Mutating a nanobody against a Sulfobacillus harzensis thioredoxin family protein

The nanobody covered a surface made of the N-terminal loop, nearby strands and a flanking helix of its target, a thioredoxin family protein from Sulfobacillus harzensis. This surface mixed hydrophobic side chains with polar and charged ones. All structures and binding outcomes described here were computed, and none was measured.

Target sequence: MPENFLAMPDVVLDFWAPWCRPCRALAPIVERWEQDGLVPVIRINVDQNPEAAGQFGVQGLPTLIHLRQGQEVGRATGQRPEPELKRALNLS

Starting nanobody (VHH) sequence: EVQLVESGGGLVRAGGSLRLSCAASLRSSSYLPLAVGWFRQDPGKEREFVAAIEVFGSSTSYPDSVKGRFTISKDNARNAVYLQMNNLKPEDTAVYYCAVSQRRRLRLEDVGYWGQGTQVTVSS

The predicted pose of the binder on its target:
Amino acid sequence: MPENFLAMPDVVLDFWAPWCRPCRALAPIVERWEQDGLVPVIRINVDQNPEAAGQFGVQGLPTLIHLRQGQEVGRATGQRPEPELKRALNLS
Amino acid sequence: EVQLVESGGGLVRAGGSLRLSCAASLRSSSYLPLAVGWFRQDPGKEREFVAAIEVFGSSTSYPDSVKGRFTISKDNARNAVYLQMNNLKPEDTAVYYCAVSQRRRLRLEDVGYWGQGTQVTVSS
Repeated sequence: MPENFLAMPDVVLDFWAPWCRPCRALAPIVERWEQDGLVPVIRINVDQNPEAAGQFGVQGLPTLIHLRQGQEVGRATGQRPEPELKRALNLS
Repeated sequence: EVQLVESGGGLVRAGGSLRLSCAASLRSSSYLPLAVGWFRQDPGKEREFVAAIEVFGSSTSYPDSVKGRFTISKDNARNAVYLQMNNLKPEDTAVYYCAVSQRRRLRLEDVGYWGQGTQVTVSS
């Protein structure tokens, strides 16, 4: 969690867990988006934040949620090819 | 650990305005703040909810007692939250506390960290 947590008007929330094999396959893709400056990413370990998934209606892992200006503009659940993830998240 | 530092309290005449500020920072923690806002407290009473805003959103909430007079906002550049208080009344006199929660709603029982508080006094 970044020190300046109030300064993120555009963000992707990445809900994951250590026991989730598809989450590990997704991680390099999401890390590259962050490194390339496509979108900021907050990685949320559901074992360390057990109530956070419920707060966003997350029912399966991995789940990515794109929030822009405080509104959900896209969501993707499960491992998918990167073009499908970007389209579902309104990142293409 | 979340550190919250309030400022902007003071003495003002009824009908006046004040703006409270809360500077926030997170030190080395897995704590996930989802809501930030304000409570206030009269001596001998429980803290009363005043305003909240979502950390990853812009949704706000207020009790009827302050709705239309108080506005909460975020400053992305300064990592701060503000409470603009207009048309102040003597019954708004209280210590005002900045608060954060790991839930998207800011309820007293869910507050994880508090600021030290800032006194607001409204004279008639």

Residues were numbered sequentially along each chain, without an antibody scheme. At the start, the binder's CDR1 and CDR2 loops lay against the target's N-terminal loop and strands, while CDR3 reached target Glu51 and Gln55. The framework also took part, with binder Asn79 hydrogen bonding to the backbone of target Phe5 and Leu6. A script chose the mutations, making each variant from the best design so far, here called the working design.

The first variant was L26I/L32F/L34I/G57A. In CDR1, Leu26 had rested on target Met1 and Phe5, Leu32 on target Met1, Ile44 and Asn49, and Leu34 on target Phe56. Gly57 in CDR2 had grazed target Gly70. The mutations appeared to impair predicted binding and were dropped. The variant could not be placed reliably on the target, so no particular contact could be blamed.

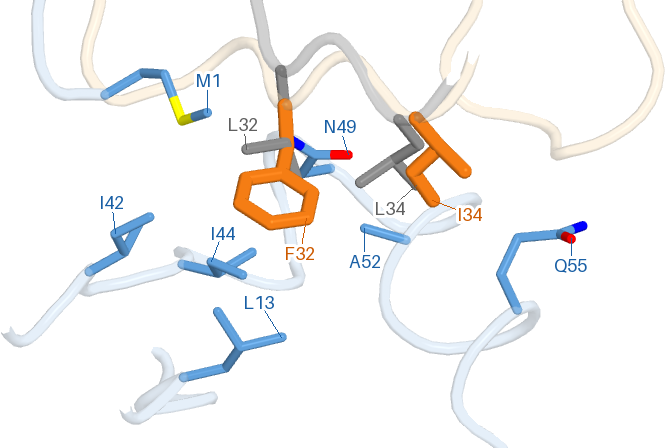
L32F and L34I near target Met1, Ile44, Asn49 and Gln55, with old side chains gray, new ones orange and target residues blue. Only one of the repeated predictions is pictured each time, with dashes for its possible hydrogen bonds; only those that persist from model to model count as bonds in the text.

R27H changed a CDR1 arginine that had no lasting contact with the target. Next to the working design, this variant was predicted to bind worse, and it was set aside. Its placement was uncertain, and the contacts did not explain the loss.

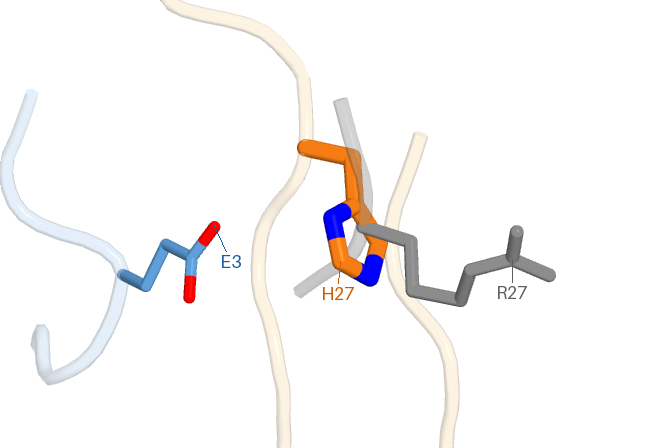
R27H beside target Glu3.

S30R/L32K/F56W/S58Y spanned CDR1 and CDR2. Binder Leu32 had touched target Met1, Ile44 and Asn49, and binder Phe56 had touched target Met1, Val11 and Ile42. Binder Ser58 had skimmed target Gln69 and Gly70, while binder Ser30 had no regular partner. After these mutations, the binder was expected to hold the target more loosely than the working design, which stayed in place. No dependable pose emerged, and the effects of the added charge and bulk could not be separated.

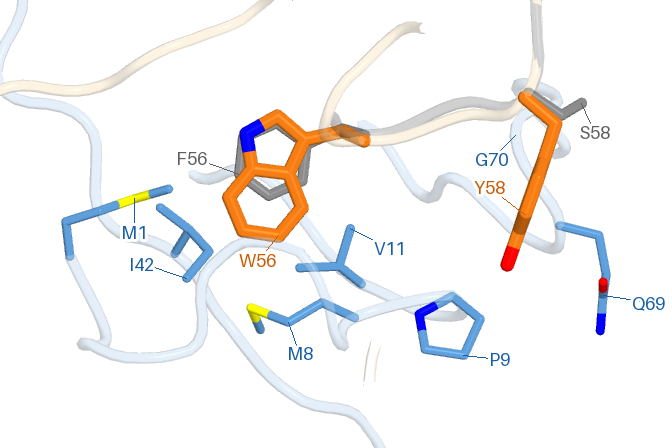
F56W and S58Y, overlaid on the earlier design's pose, near target Met1, Val11, Ile42, Gln69 and Gly70.

L32I was evaluated next, at the CDR1 leucine lying against target Met1, Ile44 and Asn49. The result was predicted to be about as tight a binder as the working design, so leucine was retained. Isoleucine still reached Met1 and Asn49 but missed Ile44, and some framework packing against target Phe5 and Leu6 was lost. A similarly sized aliphatic side chain seemed an adequate substitute.

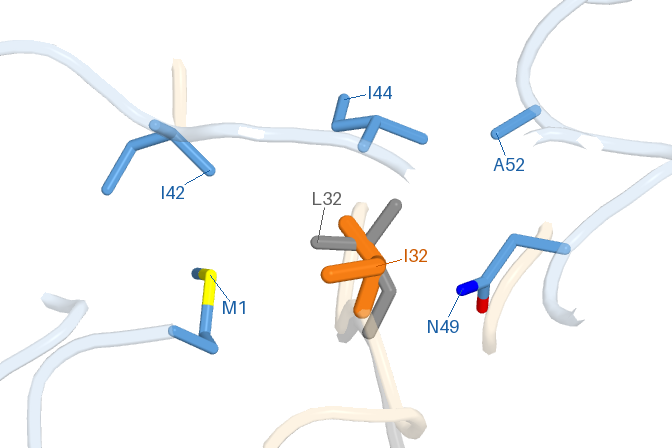
L32I among target Met1, Ile42, Ile44 and Asn49.

L32K put a charged side chain in place of the same leucine, beside target Met1, Ile44 and Asn49. This binder was expected to bind less avidly than the working design and was discarded. Its pose was unresolved, but the contrast with isoleucine suggested a cost for bringing a charge into largely nonpolar surroundings.

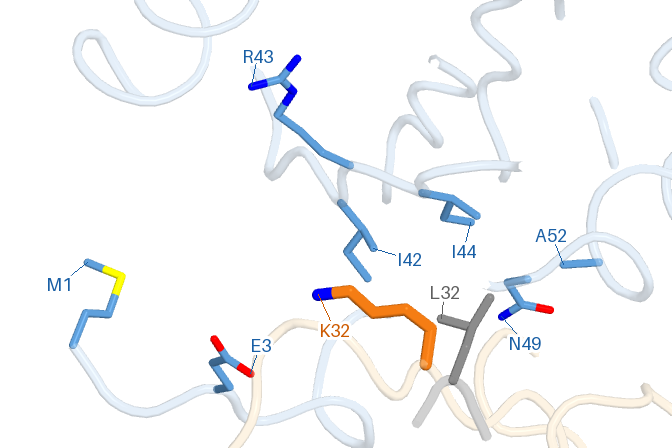
L32K with target Met1, Ile42, Ile44 and Asn49.

G57K gave a long, basic side chain to the CDR2 glycine that had grazed target Gly70. It appeared to improve predicted binding, and the variant became the working design. Lys57 itself only brushed target Gln55, but the whole binder shifted. Binder Ser29 gained a backbone-to-backbone hydrogen bond with target Arg43, binder Leu32 reached target Leu13, and binder Leu34 met target Glu51, while CDR1 gave up its packing against target Met1. The gain probably came from this new seating more than from any contact of the lysine.

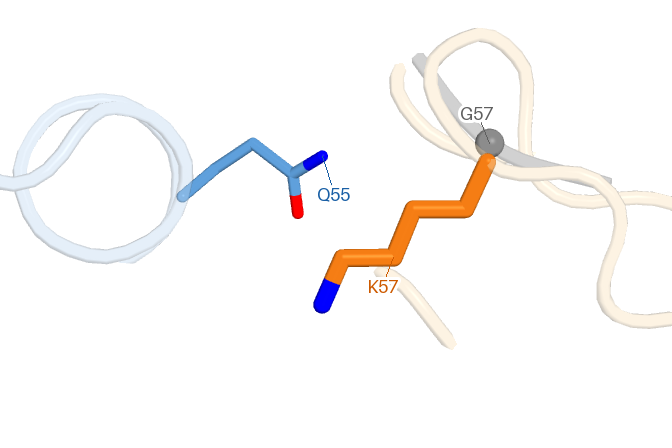
G57K near target Gln55, with the earlier binder overlaid on the variant's pose.

R27G/L32V/P33I/L34P rewrote part of CDR1. Arg27 had lightly touched target Pro2 and Glu3, Leu32 had lain against target Leu13 and Ile44, Leu34 had met target Glu51, and Pro33 had no stable contact. Compared with the working design, the variant was predicted to bind far worse and was not kept. No trustworthy complex was obtained. Moving a proline and adding a glycine may have reshaped the loop.

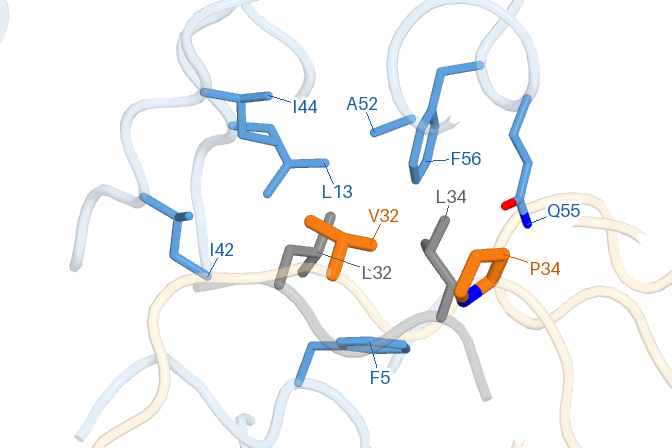
L32V and L34P near target Leu13, Ile44, Ala52 and Phe56.

S29D/Y31V/L32W/R104S altered CDR1 and CDR3. In the binder, Ser29 had paired with the backbone of target Arg43, Tyr31 had skimmed target Ile42, Leu32 had touched target Leu13 and Ile44, and Arg104 had hydrogen bonded to target Glu51 and Gln55. Afterward, the modelled hold on the target was far looser than that of the working design, and the set was dropped. Without a reliable pose, crowding by tryptophan and the loss of arginine's side-chain contacts remained only possible causes.

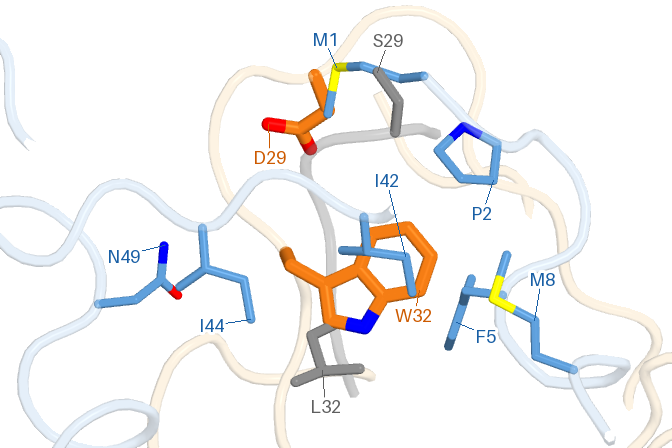
L32W and S29D with target Phe5, Met8, Ile42 and Ile44.

R27S/L34Y/F56Y/R104Y was then evaluated. Binder Arg27 had brushed target Pro2 and Glu3, binder Leu34 had met target Glu51, and binder Arg104 had bonded to target Glu51 and Gln55. Since the shift, binder Phe56 had rested on target Phe56 and Leu67. The result was predicted to be a far looser binder than the working design and was discarded. It had no well-defined position on the target. The tyrosines may have fitted poorly, though none was tested alone.

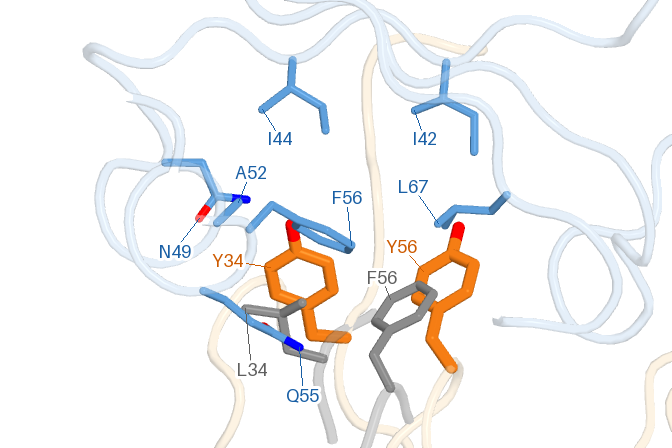
F56Y and L34Y near target Ala52, Gln55, Phe56 and Leu67.

S29F enlarged the CDR1 serine whose backbone bonded to target Arg43. The binder carrying it was expected to bind less avidly than the working design, so serine stayed. Phe29 made only glancing contact with target Ile42, the backbone bond was gone, and binder Arg104 lost its hydrogen bond to target Gln55. A rigid, nonpolar ring apparently disturbed the pairing with the target strand and offered little in return.

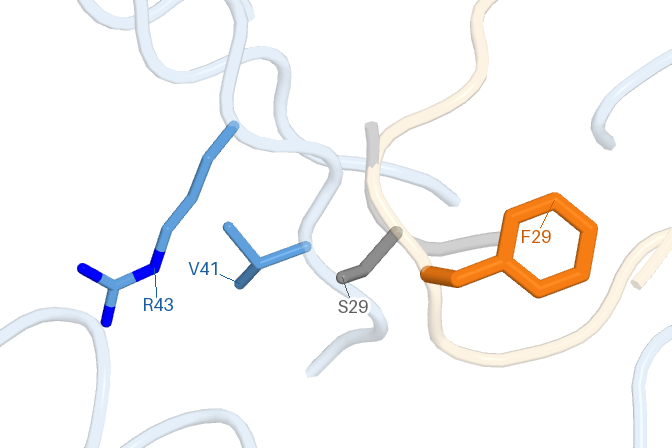
S29F beside target Val41 and Arg43.

L26Y/L34H/R103K/R104W replaced binder Leu26, which had lain on target Phe5, binder Leu34 and Arg103, both against target Glu51, and binder Arg104, bonded to target Glu51 and Gln55. The set appeared to impair predicted binding severely and was abandoned. The binding geometry could not be established. Changing several partners of the Glu51 helix at once may have loosened that side of the interface.

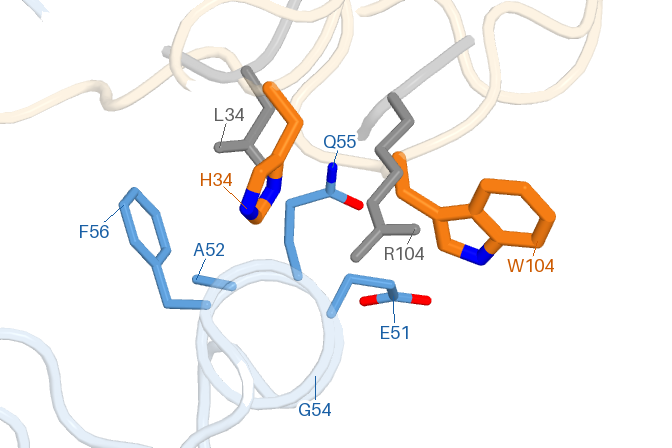
R104W and L34H with target Glu51, Ala52, Gln55 and Phe56.

F56D replaced the CDR2 ring that rested on target Phe56 and Leu67. Next to the working design, this variant was computed to bind far worse, and phenylalanine was kept. Although no clear pose was found, the likely reason was that a short, charged aspartate could not cover the hydrophobic patch and would be costly to bury there.

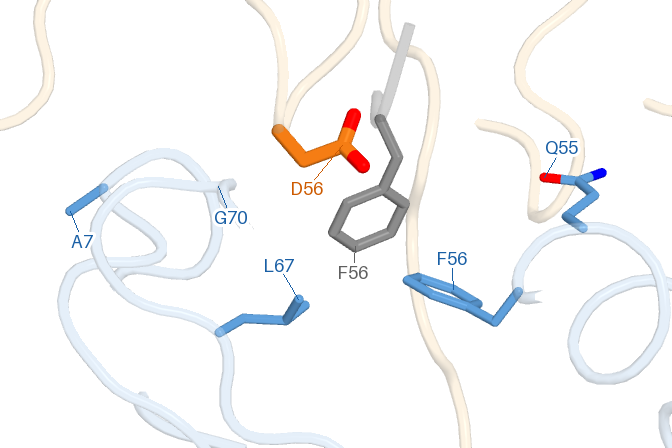
F56D near target Ala7, Phe56 and Leu67.

V100F enlarged a valine at the base of CDR3 that had no persistent target contact. After this mutation, the binder was predicted to hold the target far more loosely than the working design, which was left unchanged. The pose was indeterminate and the contacts offered no explanation, though the larger ring might have disturbed the nanobody's own loop packing.

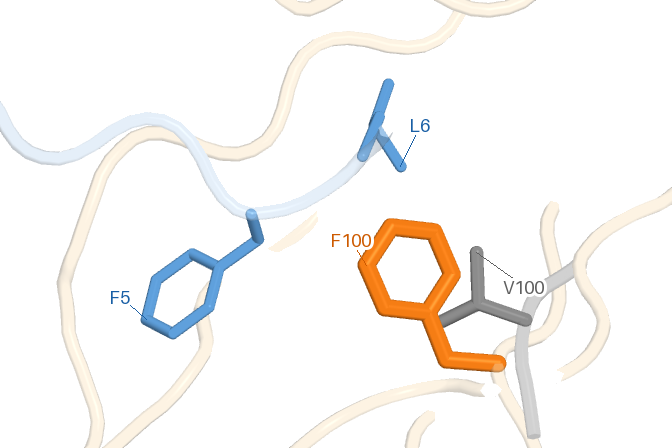
V100F with target Phe5 and Leu6.

S30Y was evaluated at a CDR1 serine that had only skimmed target Ile42 and Arg43. The result was predicted to be a far tighter binder than the working design and replaced it. Tyr30 lay against target Arg43, and neighboring binder Ser29 gained a hydrogen bond to target Glu34. An aromatic ring offers a broad face to an arginine side chain, and this probably steadied CDR1 along the strand.

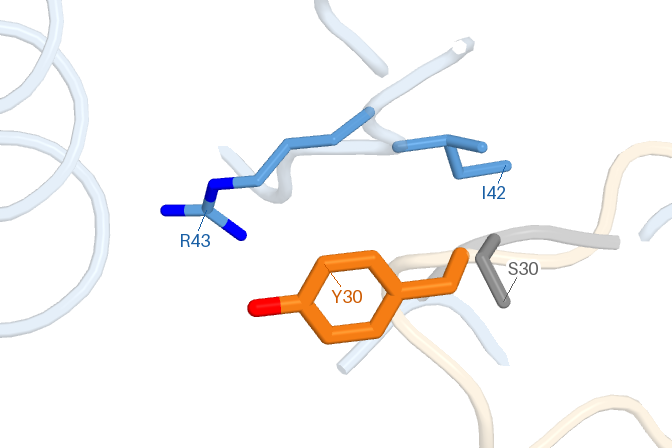
S30Y beside target Ile42 and Arg43.

R27K/Y31G/V55P/F56I changed CDR1 and CDR2. Binder Arg27 had grazed target Met1, Pro2 and Glu3, and binder Tyr31 had grazed target Ile42. Binder Val55 had sat against target Phe5 and Leu6, and binder Phe56 against target Met8, Phe56 and Leu67. This variant was expected to bind far less avidly than the working design and was dropped. Its placement was unreliable. Disrupted hydrophobic packing in CDR2 would agree with F56D, but the other mutations could have contributed.

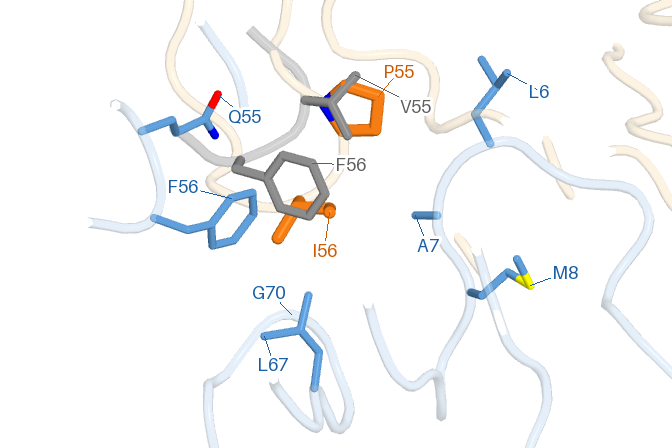
F56I and V55P near target Leu6, Met8, Phe56 and Leu67.

R27H/S29R/Y31F/R104P again changed binder Arg27 and Tyr31, with their faint contacts to the target's N-terminus and Ile42. It also replaced binder Ser29, bonded to target Glu34 and Arg43, and binder Arg104, bonded to target Glu51 and Gln55. The set appeared to improve predicted binding and was carried forward.

Binder Arg29 formed salt bridges with target Glu31 and Glu34 and kept the backbone bond to target Arg43, despite the nearby like charge. His27 settled against target Glu3, Phe31 still only brushed target Ile42, and Pro104 took over packing against target Glu51 from binder Leu34 and Arg103. Binder Lys57 closed onto target Gln55, and CDR3 gained hydrogen bonds to target Gln48 and Asn49. The salt bridges were a plausible source of the gain, but no mutation could be credited individually. R27H had been unfavorable alone in the starting design, so its effect either depended on context or was outweighed here.

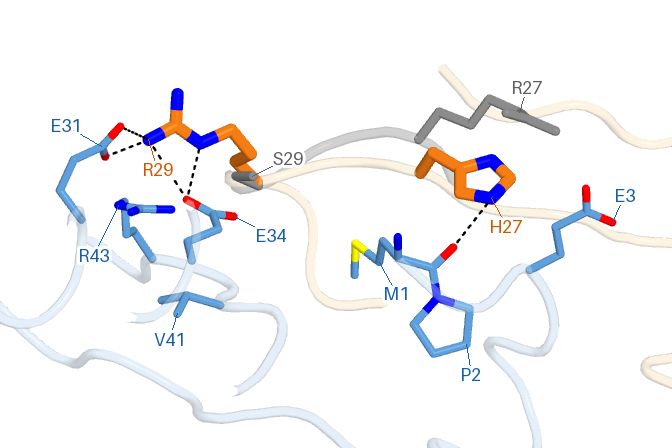
S29R and R27H with target Glu3, Glu31, Glu34 and Arg43.

The best design overall carried R27H/S29R/S30Y/Y31F/G57K/R104P. It was predicted to bind far better than the starting nanobody, and its interface was modelled with confidence.

Final sequence: EVQLVESGGGLVRAGGSLRLSCAASLHSRYFLPLAVGWFRQDPGKEREFVAAIEVFKSSTSYPDSVKGRFTISKDNARNAVYLQMNNLKPEDTAVYYCAVSQRPRLRLEDVGYWGQGTQVTVSS

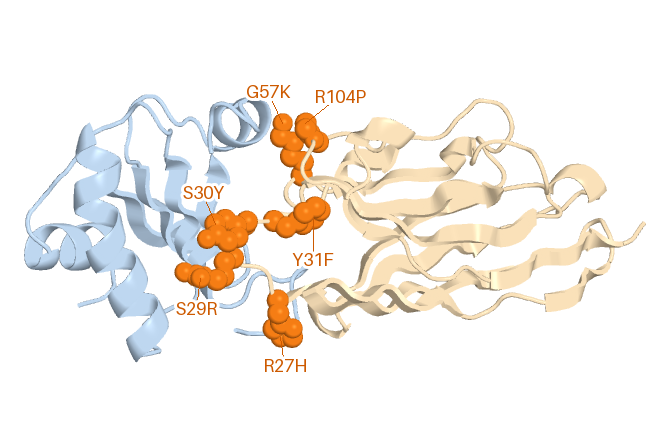
The whole final complex, with the target pale blue, the binder pale orange and side chains that differ from the start shown as orange spheres.

The predictions favored a binder that covered the target's hydrophobic center and matched its charged edges. At the center, they favored phenylalanine at binder position 56, against target Met8, Phe56 and Leu67, and a leucine-sized aliphatic residue at 32, against target Leu13, Ile42 and Ile44. Binder Leu26, Pro33, Val55 and framework Asn79 held the N-terminal loop. At one edge, the preferred arrangement was tyrosine at 30 against target Arg43, with position 29 keeping its backbone bond and, in the best combination, presenting arginine to target Glu31 and Glu34. At the other, binder Arg103 and Arg105 formed salt bridges with target Glu51. Lysine at 57 was also favored, apparently for the way it reseated the binder. The predictions argued against lysine at 32, aspartate at 56 and phenylalanine at 29 or 100. Every set that replaced binder Leu34 also fared worse, although that position was never tested alone.